A binder for this site on a bacterial guanylate kinase-like domain-containing protein faced a mixed surface, with exposed hydrophobic side chains lying among charged and amide groups. The chemical problem was to cover the greasy parts without stranding polar groups away from water. Nothing here was measured: both the structures and the outcomes came from computational prediction.

Target sequence: MGTSQPPSRKLLVLVGPPGVGKKFCTLRLNGNHPMDIEILKTITTQPQRQIFDSLFYHTVSRETFQQRVAGGHLLEHDEFAGHWYGIERADAEALLKQKHGVVSATPQGAEALRQSGISTIIAYLTPASQSLIESNLRKKNEDPERLAMLRQAQMRFDRLPESAYDIAIYVKSPEAAEKELEERLRDYMELH

Starting binder sequence: SEAEKLLKEIKENLKEIEKLVEKPDEDEFKMQISFAEALYKENSIEGLKRQKKNTEELIKKAKQ

Structure prediction before any mutation:
């Protein structure tokens, strides 16, 4: 009578501007629910800024990235702020056999993931005020030209239509946002 | 306790990573310690085990 197939696993896709708290939410979700949620690393051409970035990214050369695209290995890829980001199909498929996943993406990347046939939950994290984003960006980015590039790129996350996401969270603090995200995720998955 | 042992191991791993990287970002290391301490305060044994695994992976990455 019952099926032997495992329950459908979902990929949680965090969409929001740099500095809004996506890495905090990712780490805390994995840390609070390590048996349920795993971090899906993305490949990027962004040079590693610090060792802890390797918890979220595999850094590759532009040439290697292009080879991955040309070979059809990526579920989606997109450019953001002068660097490329992409998701290995094999990594996503292997992860979702075991656990739910969490990954960050641009709005366009999130839509591509939804269209790919992977069961997705798109959570749109938007700052409660623009000053929150500016403060976090300045703490991590001292170069004025880099900051200007990030500000231009962050406009891609402004006022997404409701059709672009399943969950919307107004971020007053990363801690409160993560707690709200966990509460909302229980409508979509079991979290132990 | 198991949580105390895991927290100690995570902190030892973070110290090793700090020695291996050329220009350690002190604020990021403090944040990682704070995250492990939050898991400890919540008595999250599985979370602490995952963070121990994460810091072990970082040691391997730092040696490359």
């Amino acid at each position: 009578m019952g099926t032997s197939q495992p329950p459908s696993r979902k990929l949680l896709v965090l969409v929001g501007p740099p500095g809004v708290g996506k890495k905090f939410c990712t780490l805390r979700l994995n840390g609070n629910h390590p048996m349920d949620i795993e971090i899906l690393k993305t490949i990027t051409t962004q040079p590693q800024r610090q060792i802890f970035d390797s918890l979220f990214y595999h850094t590759v050369s532009r040439e290697t990235f292009q080879q991955r695209v040309a070979g059809g290995h990526l579920l989606e890829h997109d450019e953001f702020a002068g660097h490329w980001y992409g998701i290995e199909r094999a990594d996503a498929e292997a992860l979702l056999k075991q656990k739910h996943g969490v990954v960050s993406a641009t709005p366009q990347g999130a839509e591509a993931l939804r269209q790919s046939g992977i069961s997705t939950i798109i959570a749109y994290l938007t700052p409660a005020s623009q000053s929150l984003i500016e403060s976090n960006l300045r703490k991590k980015n001292e170069d004025p030209e880099r900051l200007a590039m990030l500000r231009q790129a962050q406009m891609r996350f402004d006022r997404l239509p409701e059709s672009a996401y399943d969950i919307a969270i107004y971020v007053k603090s990363p801690e409160a946002a993560e707690k709200e995200l966990e509460e909302r995720l229980r409508d979509y998955m079991e979290l132990h | 306790s198991e949580a105390e042992k895991l927290l100690k191991e995570i902190k030892e791993n973070l110290k090793e990573i700090e020695k291996l990287v050329e220009k350690p970002d002190e604020d990021e290391f403090k944040m990682q310690i704070s995250f492990a301490e939050a898991l400890y305060k919540e008595n999250s044994i599985e979370g602490l085990k995952r963070q121990k695994k994460n810091t072990e992976e970082l040691i391997k990455k730092a040696k490359q």

The binder had 64 residues and three helices, all of which touched the target's Ile51 or Phe52. Its second and third helices also reached the target's stretch from Leu27 to Pro34. A script chose each set of replacements and applied it to the parent, the best design up to that point.

## Design 1

Q32D+E42A+L58W+A62L gave a much lower predicted affinity than the starting parent. No reliable binding arrangement emerged, leaving only the old contacts to reason from. Binder Gln32 had lain against target Phe52, and binder Leu58 against target Ile51, Phe52 and Leu55. A carboxylate or a bulky indole might have fitted poorly there, but neither was tested alone.

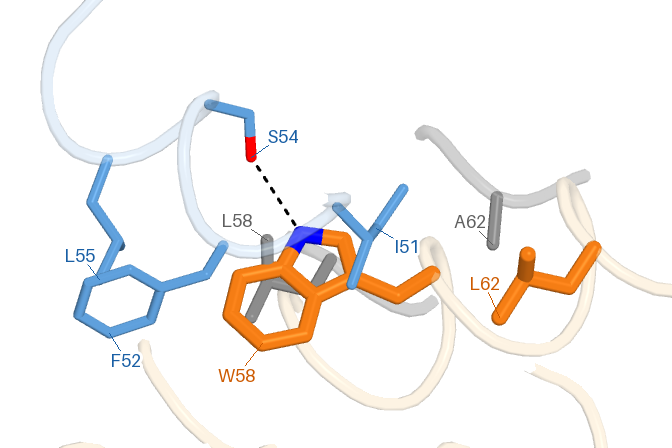
L58W and A62L near target Ile51, Phe52, Ser54 and Leu55, with old side chains gray, new ones orange and target residues blue. The close-ups each come from a single predicted structure, whose polar contacts are dashed; only those that persist from model to model count as bonds in the text.

## Design 2

With Q32I+E42Y+E46D+N54D, predicted affinity was lower. The binder shifted, although its Ile32 still met target Phe52 and its Tyr42 reached target Asn32 and Pro34. The shorter binder Asp46 lost the glutamate's contacts with target Pro34 and Met35, while binder Asp54 only grazed target Leu55. This thinner coverage of nonpolar surface may have outweighed the tyrosine's gains.

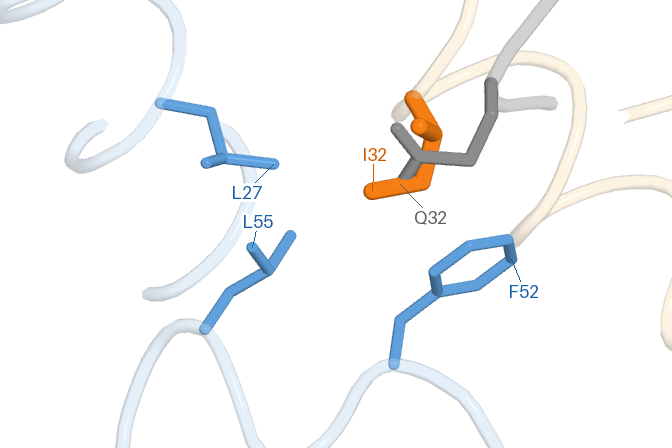
Q32I beside target Leu27, Phe52 and Leu55.

## Design 3

E28Y+M31D+L39T+L58K left predicted affinity far lower, and the binder could not be placed with confidence. In the parent, binder Glu28 had hydrogen-bonded to target Gln50 and paired with target Lys140, and binder Leu39 had covered target Gly31. Lysine at binder position 58 would have brought charge to a hydrophobic patch, one of several possible causes.

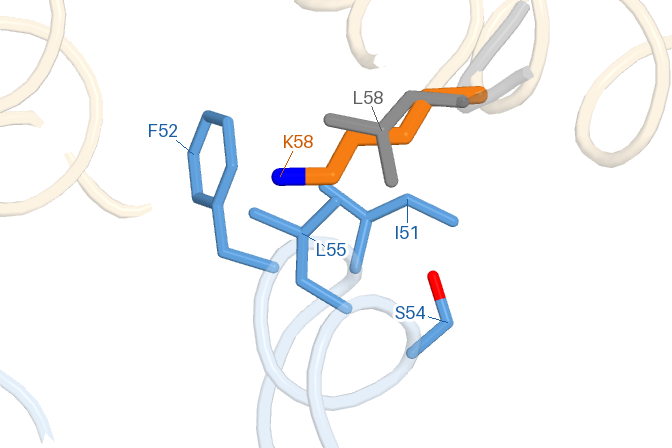
L58K laid onto the parent's pose, with target Ile51, Phe52, Ser54 and Leu55.

## Design 4

F35R left predicted affinity essentially unchanged, so the parent stayed. The phenylalanine, in the binder's second helix, had rested on target Leu27 and Arg28. In a shifted pose, the arginine hydrogen-bonded to target Asn30 and formed a salt bridge with target Glu38, though it also neared the like charge of target Lys99. Binder Arg50 lost its own bridge to that glutamate, suggesting an exchange with little net benefit.

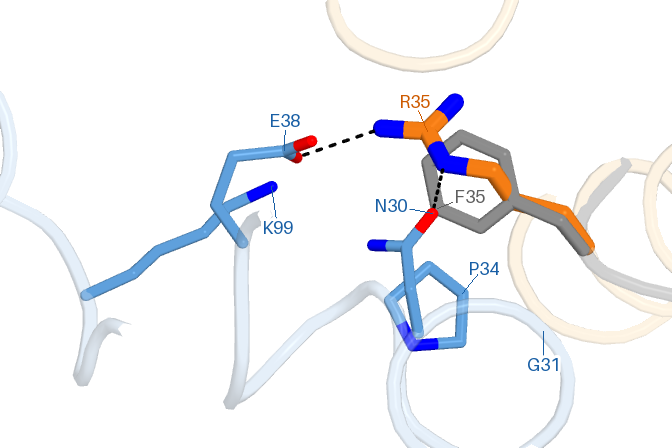
F35R with target Asn30, Gly31, Pro34, Glu38 and Lys99, the old binder laid onto the new pose.

## Design 5

Predicted affinity was much lower for I17Q+E28S+M31V+E57P, which yielded no trustworthy complex. Binder Ile17 had supplied first-helix packing against target Ile51, whereas binder Met31 and Glu57 had contributed little contact. Proline lacks the backbone NH that a helix needs and could have disrupted the third helix, though its effect was not isolated.

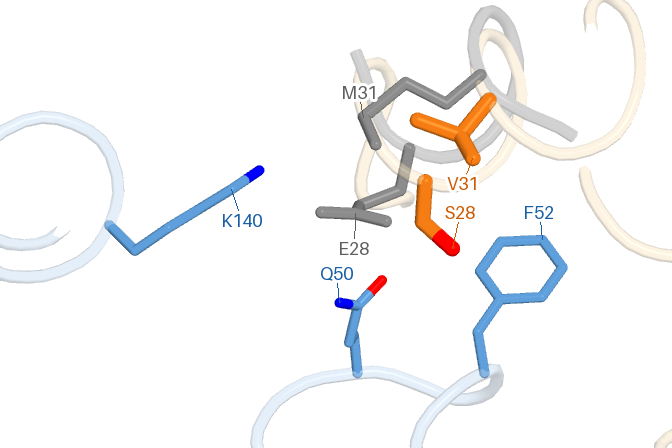
E28S and M31V laid onto the parent's pose, with target Gln50, Phe52 and Lys140.

## Design 6

V21T+F29Q+Q32W+A62V lowered predicted affinity. Binder Trp32 spread across target Leu27, Phe52 and Leu55, and binder Val62 reached target Ile51. However, the more polar binder Thr21 and Gln29 only brushed target Ile51 and Phe52, respectively, where valine and phenylalanine had packed. Those losses plausibly cancelled any benefit from the larger side chains.

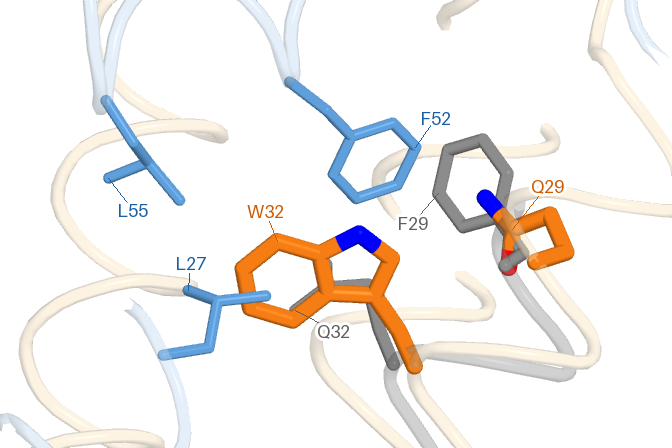
Q32W and F29Q near target Leu27, Phe52 and Leu55.

## Design 7

N54F had a higher predicted affinity and became the parent. The asparagine, in the binder's third helix, had touched target Leu55, and the phenylalanine covered target Phe52 as well. An aromatic ring probably buried this hydrophobic surface better than a small amide. Elsewhere, binder Ser34 gained hydrogen bonding to target Arg28, while binder Leu58 lost touch with target Leu55.

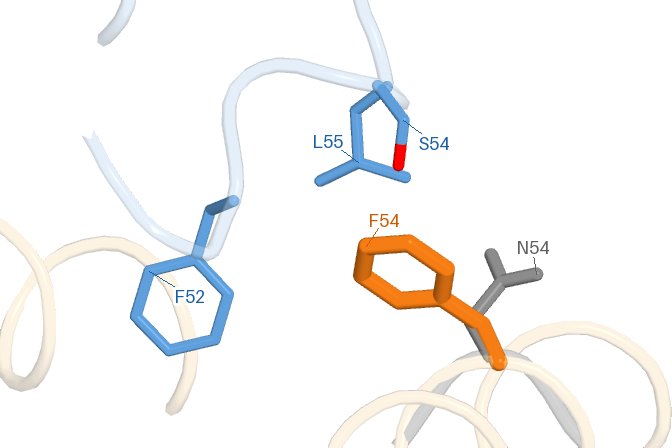
N54F with target Phe52, Ser54 and Leu55, the old binder laid onto the new pose.

## Design 8

A38V alone made predicted affinity much lower. The alanine, in the binder's second helix, had sat against target Gly31, where the absence of a side chain allows close approach. Valine met target Pro34 instead, the binder moved, and its Leu14 lost target Phe52. The branched side chain probably could not fit the space that a methyl group had occupied.

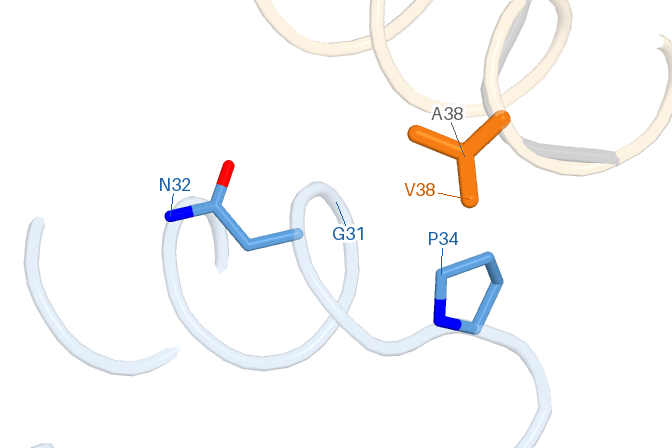
A38V with target Gly31, Asn32 and Pro34, the old binder laid onto the new pose.

## Design 9

For A38E, predicted affinity was lower. The glutamate kept alanine's contact with target Gly31 and added a salt bridge to target Arg28. In return, binder Ser34 lost its hydrogen bonding to that arginine, and binder Leu39 came away from the glycine. The new ion pair apparently did not repay the disturbance to its neighbors.

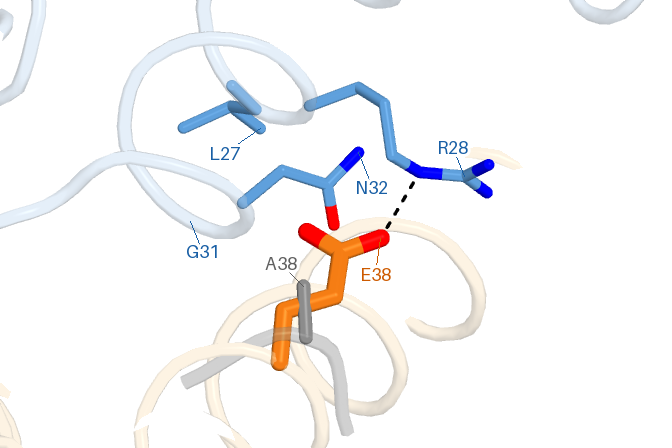
A38E among target Leu27, Arg28, Gly31 and Asn32.

## Design 10

D27L brought a far lower predicted affinity. The aspartate, early in the binder's second helix, had formed a salt bridge with target Lys139. Leucine packed against target Phe24 instead, the pose changed, and binder Ser34 lost its bonds to target Arg28. The charge pair may have positioned the helix in a way that hydrophobic contact could not.

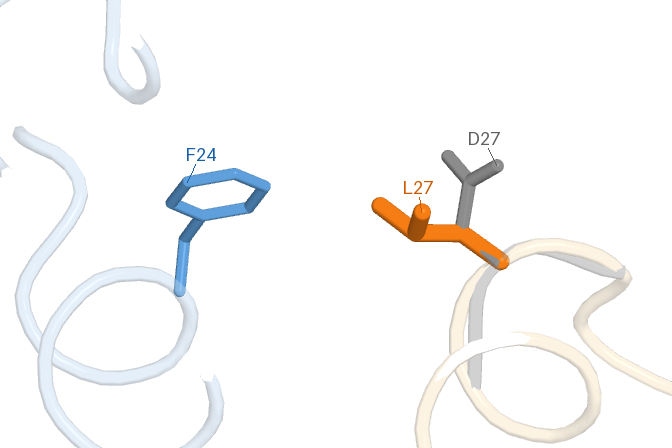
D27L beside target Phe24, the old binder laid onto the new pose.

## Design 11

Predicted affinity was higher with F35I+R50Q+F54H+K61E, which became the parent. In a shifted pose, binder Ile35 lay on target Phe24, Leu27 and Arg28, where phenylalanine had met Leu27, Asn30 and Gly31. Binder Gln50 gave up arginine's bridge to target Glu38, but it and binder His54 hydrogen-bonded to target Asn30, the histidine also retaining target Leu55. Binder Glu61 settled against target Ile51 and Ser54. The polar groups seemed well matched, but no replacement could be credited individually.

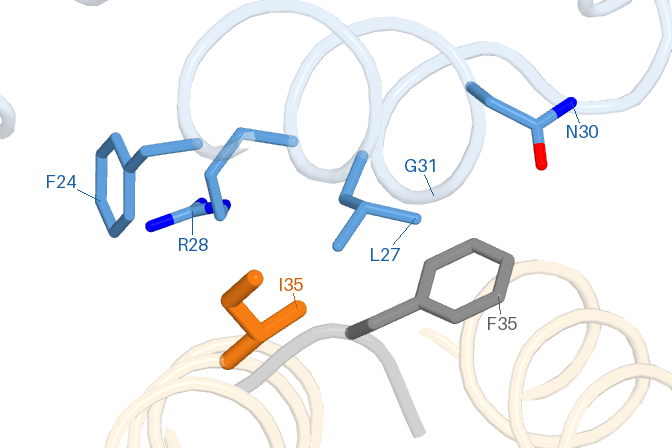
F35I with target Phe24, Leu27, Arg28, Asn30 and Gly31.

## Design 12

Q32L+A38G+E46N+L58R resulted in lower predicted affinity. The contacts explained little: binder Leu32 still touched target Phe52, and binder Arg58 kept leucine's partners while hydrogen-bonding to target Ser54. Binder positions 38 and 46 remained marginal. Possible costs included placing charge beside hydrophobic residues and loosening a helix with glycine.

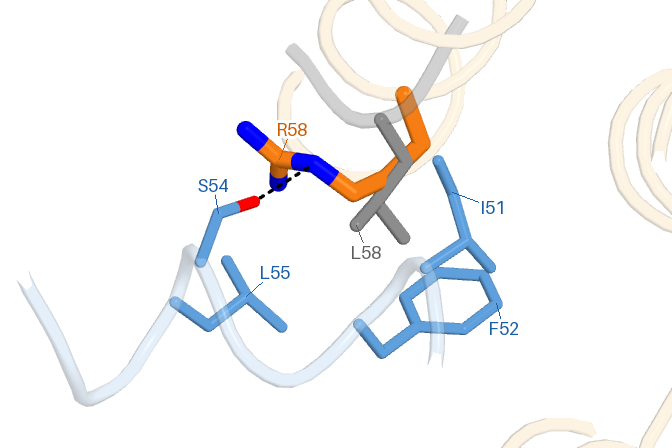
L58R against target Ile51, Phe52, Ser54 and Leu55.

## Design 13

I17T+E28S+Q32M+Q51I raised predicted affinity and was carried forward as the parent. Binder Met32 kept glutamine's contact with target Phe52 and extended to target Leu27, a span suited to its flexible, nonpolar chain. Binder Ser28 and Asp25 gained hydrogen bonds to target Gln50, although salt bridges to target Lys140 disappeared. Binder Thr17 packed on target Ile51, while binder Ile51 remained peripheral. E28S had also appeared in design 5, so its value was uncertain outside this combination.

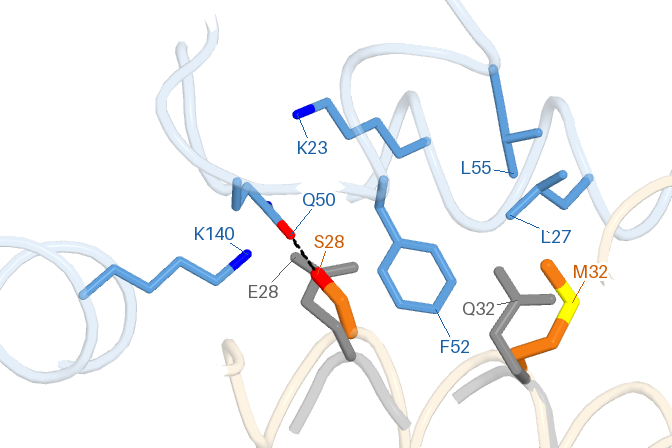
E28S and Q32M near target Leu27, Gln50, Phe52 and Lys140.

## Design 14

Predicted affinity was lower after D25T+M31Y+M32V+I51V. Binder Thr25 lacked the aspartate's hydrogen bond to target Gln50, and binder Val51 made no consistent contact. Binder Tyr31 and Val32 kept target Phe24 and Phe52, respectively, but both lost target Leu27. A rigid ring and a short branched chain may have followed this surface less well than the methionines.

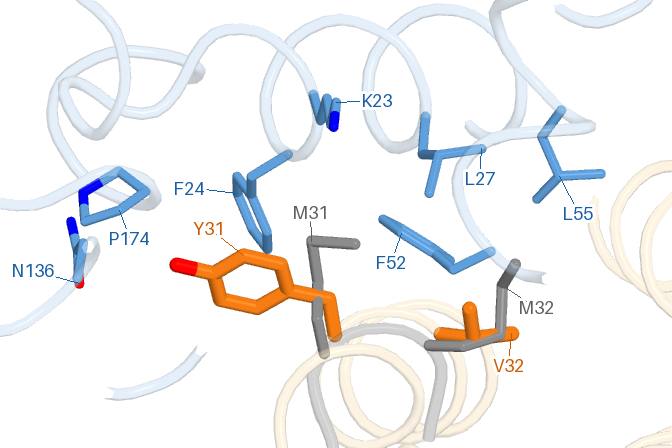
M31Y and M32V near target Phe24, Leu27 and Phe52.

## Design 15

E42K made no appreciable difference to predicted affinity, and the parent was retained. The glutamate in the binder's second helix had paired with target Arg28, whereas lysine hydrogen-bonded to target Asn32. Tolerance of a charge reversal suggested that the salt bridge contributed little, or that the hydrogen bond compensated.

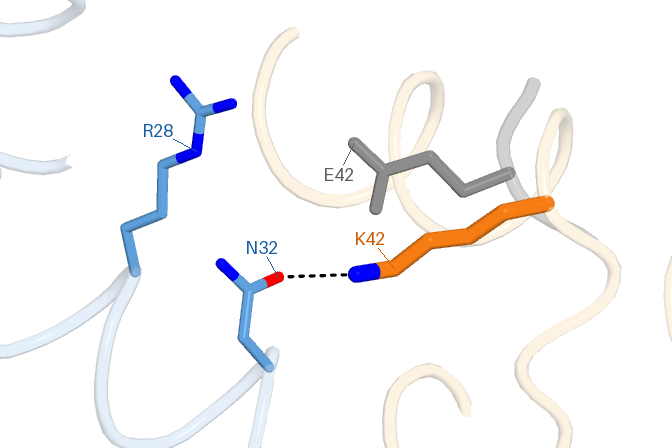
E42K beside target Arg28 and Asn32.

## Design 16

The combination L39F+S44T+Q50L+L58M had lower predicted affinity. Binder Phe39 broadened leucine's contact with target Gly31 to include Arg28 and Asn32, and binder Met58 kept its predecessor's partners. Binder Leu50, however, could not hydrogen-bond to target Asn30 as glutamine had, and binder Asp25 lost its bond to target Gln50. Extra packing may not have covered these polar losses.

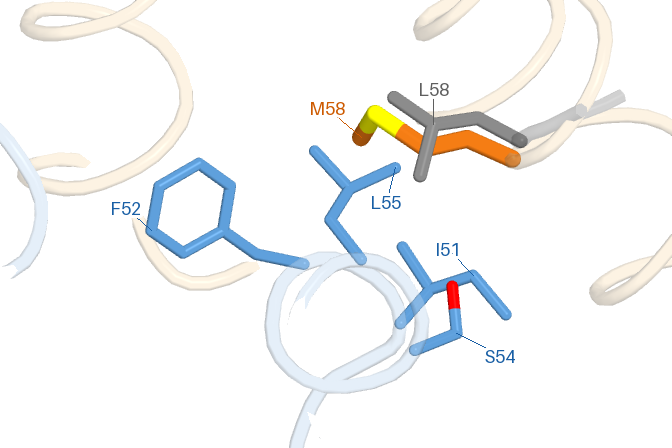
L58M against target Ile51, Phe52, Ser54 and Leu55.

## Design 17

S28E+M32H+I35R+E61K sent predicted affinity much lower. Binder Glu28 paired with target Lys140, but hydrogen bonding from binder positions 25 and 28 to target Gln50 vanished. Binder Arg35 kept only target Leu27 of isoleucine's partners, while binder His32 and Lys61 preserved the old contacts. Putting more polar side chains over the hydrophobic surface probably contributed.

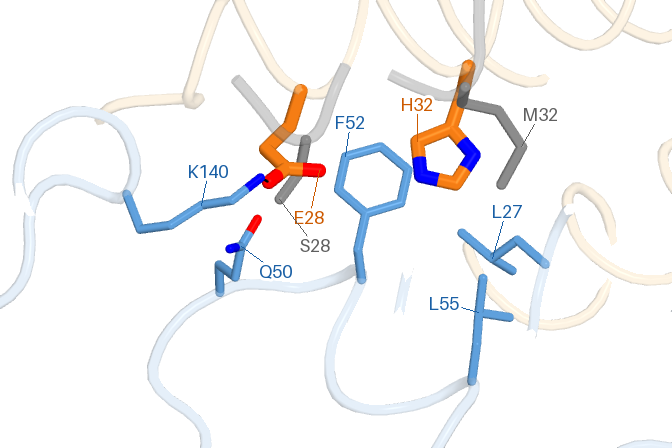
S28E and M32H near target Leu27, Gln50, Phe52 and Lys140.

## Design 18

With S28E+I35R+Q50K+H54Y, predicted affinity was far lower. The binder shifted, and its Arg35 left target Phe24, Leu27 and Arg28 for Asn30 and Glu38. Binder Lys50 and Tyr54 lost their predecessors' hydrogen bonds to target Asn30, though the tyrosine bonded to target Ser54. Hydrogen bonding to target Gln50 was also lost. Arginine at position 35 had been tolerated in design 4, so its effect probably depended on its surroundings.

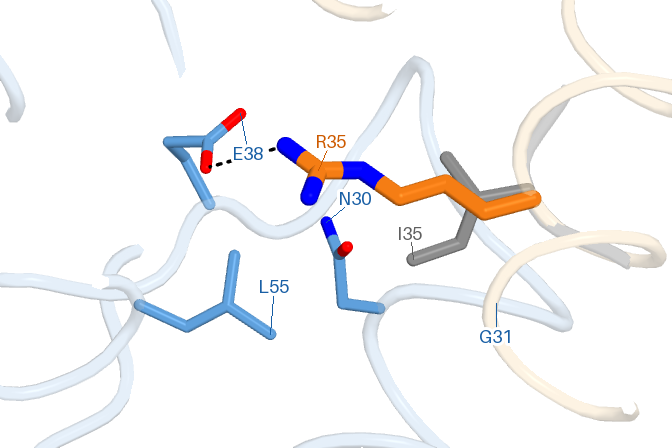
I35R with target Asn30, Gly31, Glu38 and Leu55, the old binder laid onto the new pose.

## The resulting binder

Design 13 was best overall, with a confidently modelled interface and a much higher predicted affinity than the start. It carried I17T+E28S+Q32M+F35I+R50Q+Q51I+N54H+K61E.

Final binder sequence: SEAEKLLKEIKENLKETEKLVEKPDEDSFKMMISIAEALYKENSIEGLKQIKKHTEELIKEAKQ

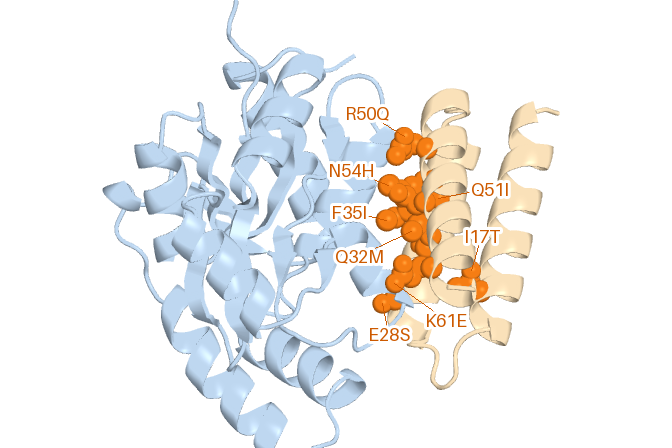
The final complex, with the target pale blue, the binder pale orange and side chains differing from the start as orange spheres.

The predictions favored continuous, largely nonpolar coverage of target Phe24, Leu27, Ile51, Phe52 and Leu55. Binder Val21, Phe29 and Leu58 served the Ile51 and Phe52 side, while flexible Met31 and Met32, together with Ile35, covered Leu27 and its neighbors. At binder position 54 they favored a ring against target Leu55, either phenylalanine or, in combination, histidine.

Around this core, they favored hydrogen-bonding side chains: binder Asp25 and Ser28 for target Gln50, and binder Gln50 and His54 for target Asn30. These preferences rested on grouped replacements. Single replacements gave firmer support for an acid at binder position 27, facing target Lys139, and a small alanine at position 38, while position 42 accepted either charge.

The predictions argued against enlarging binder Ala38, trading Asp27 for a hydrophobic residue and, less certainly, replacing Leu58 or adding charge over the nonpolar core. They gave no reason to pursue a new salt bridge at the expense of existing packing and hydrogen bonds.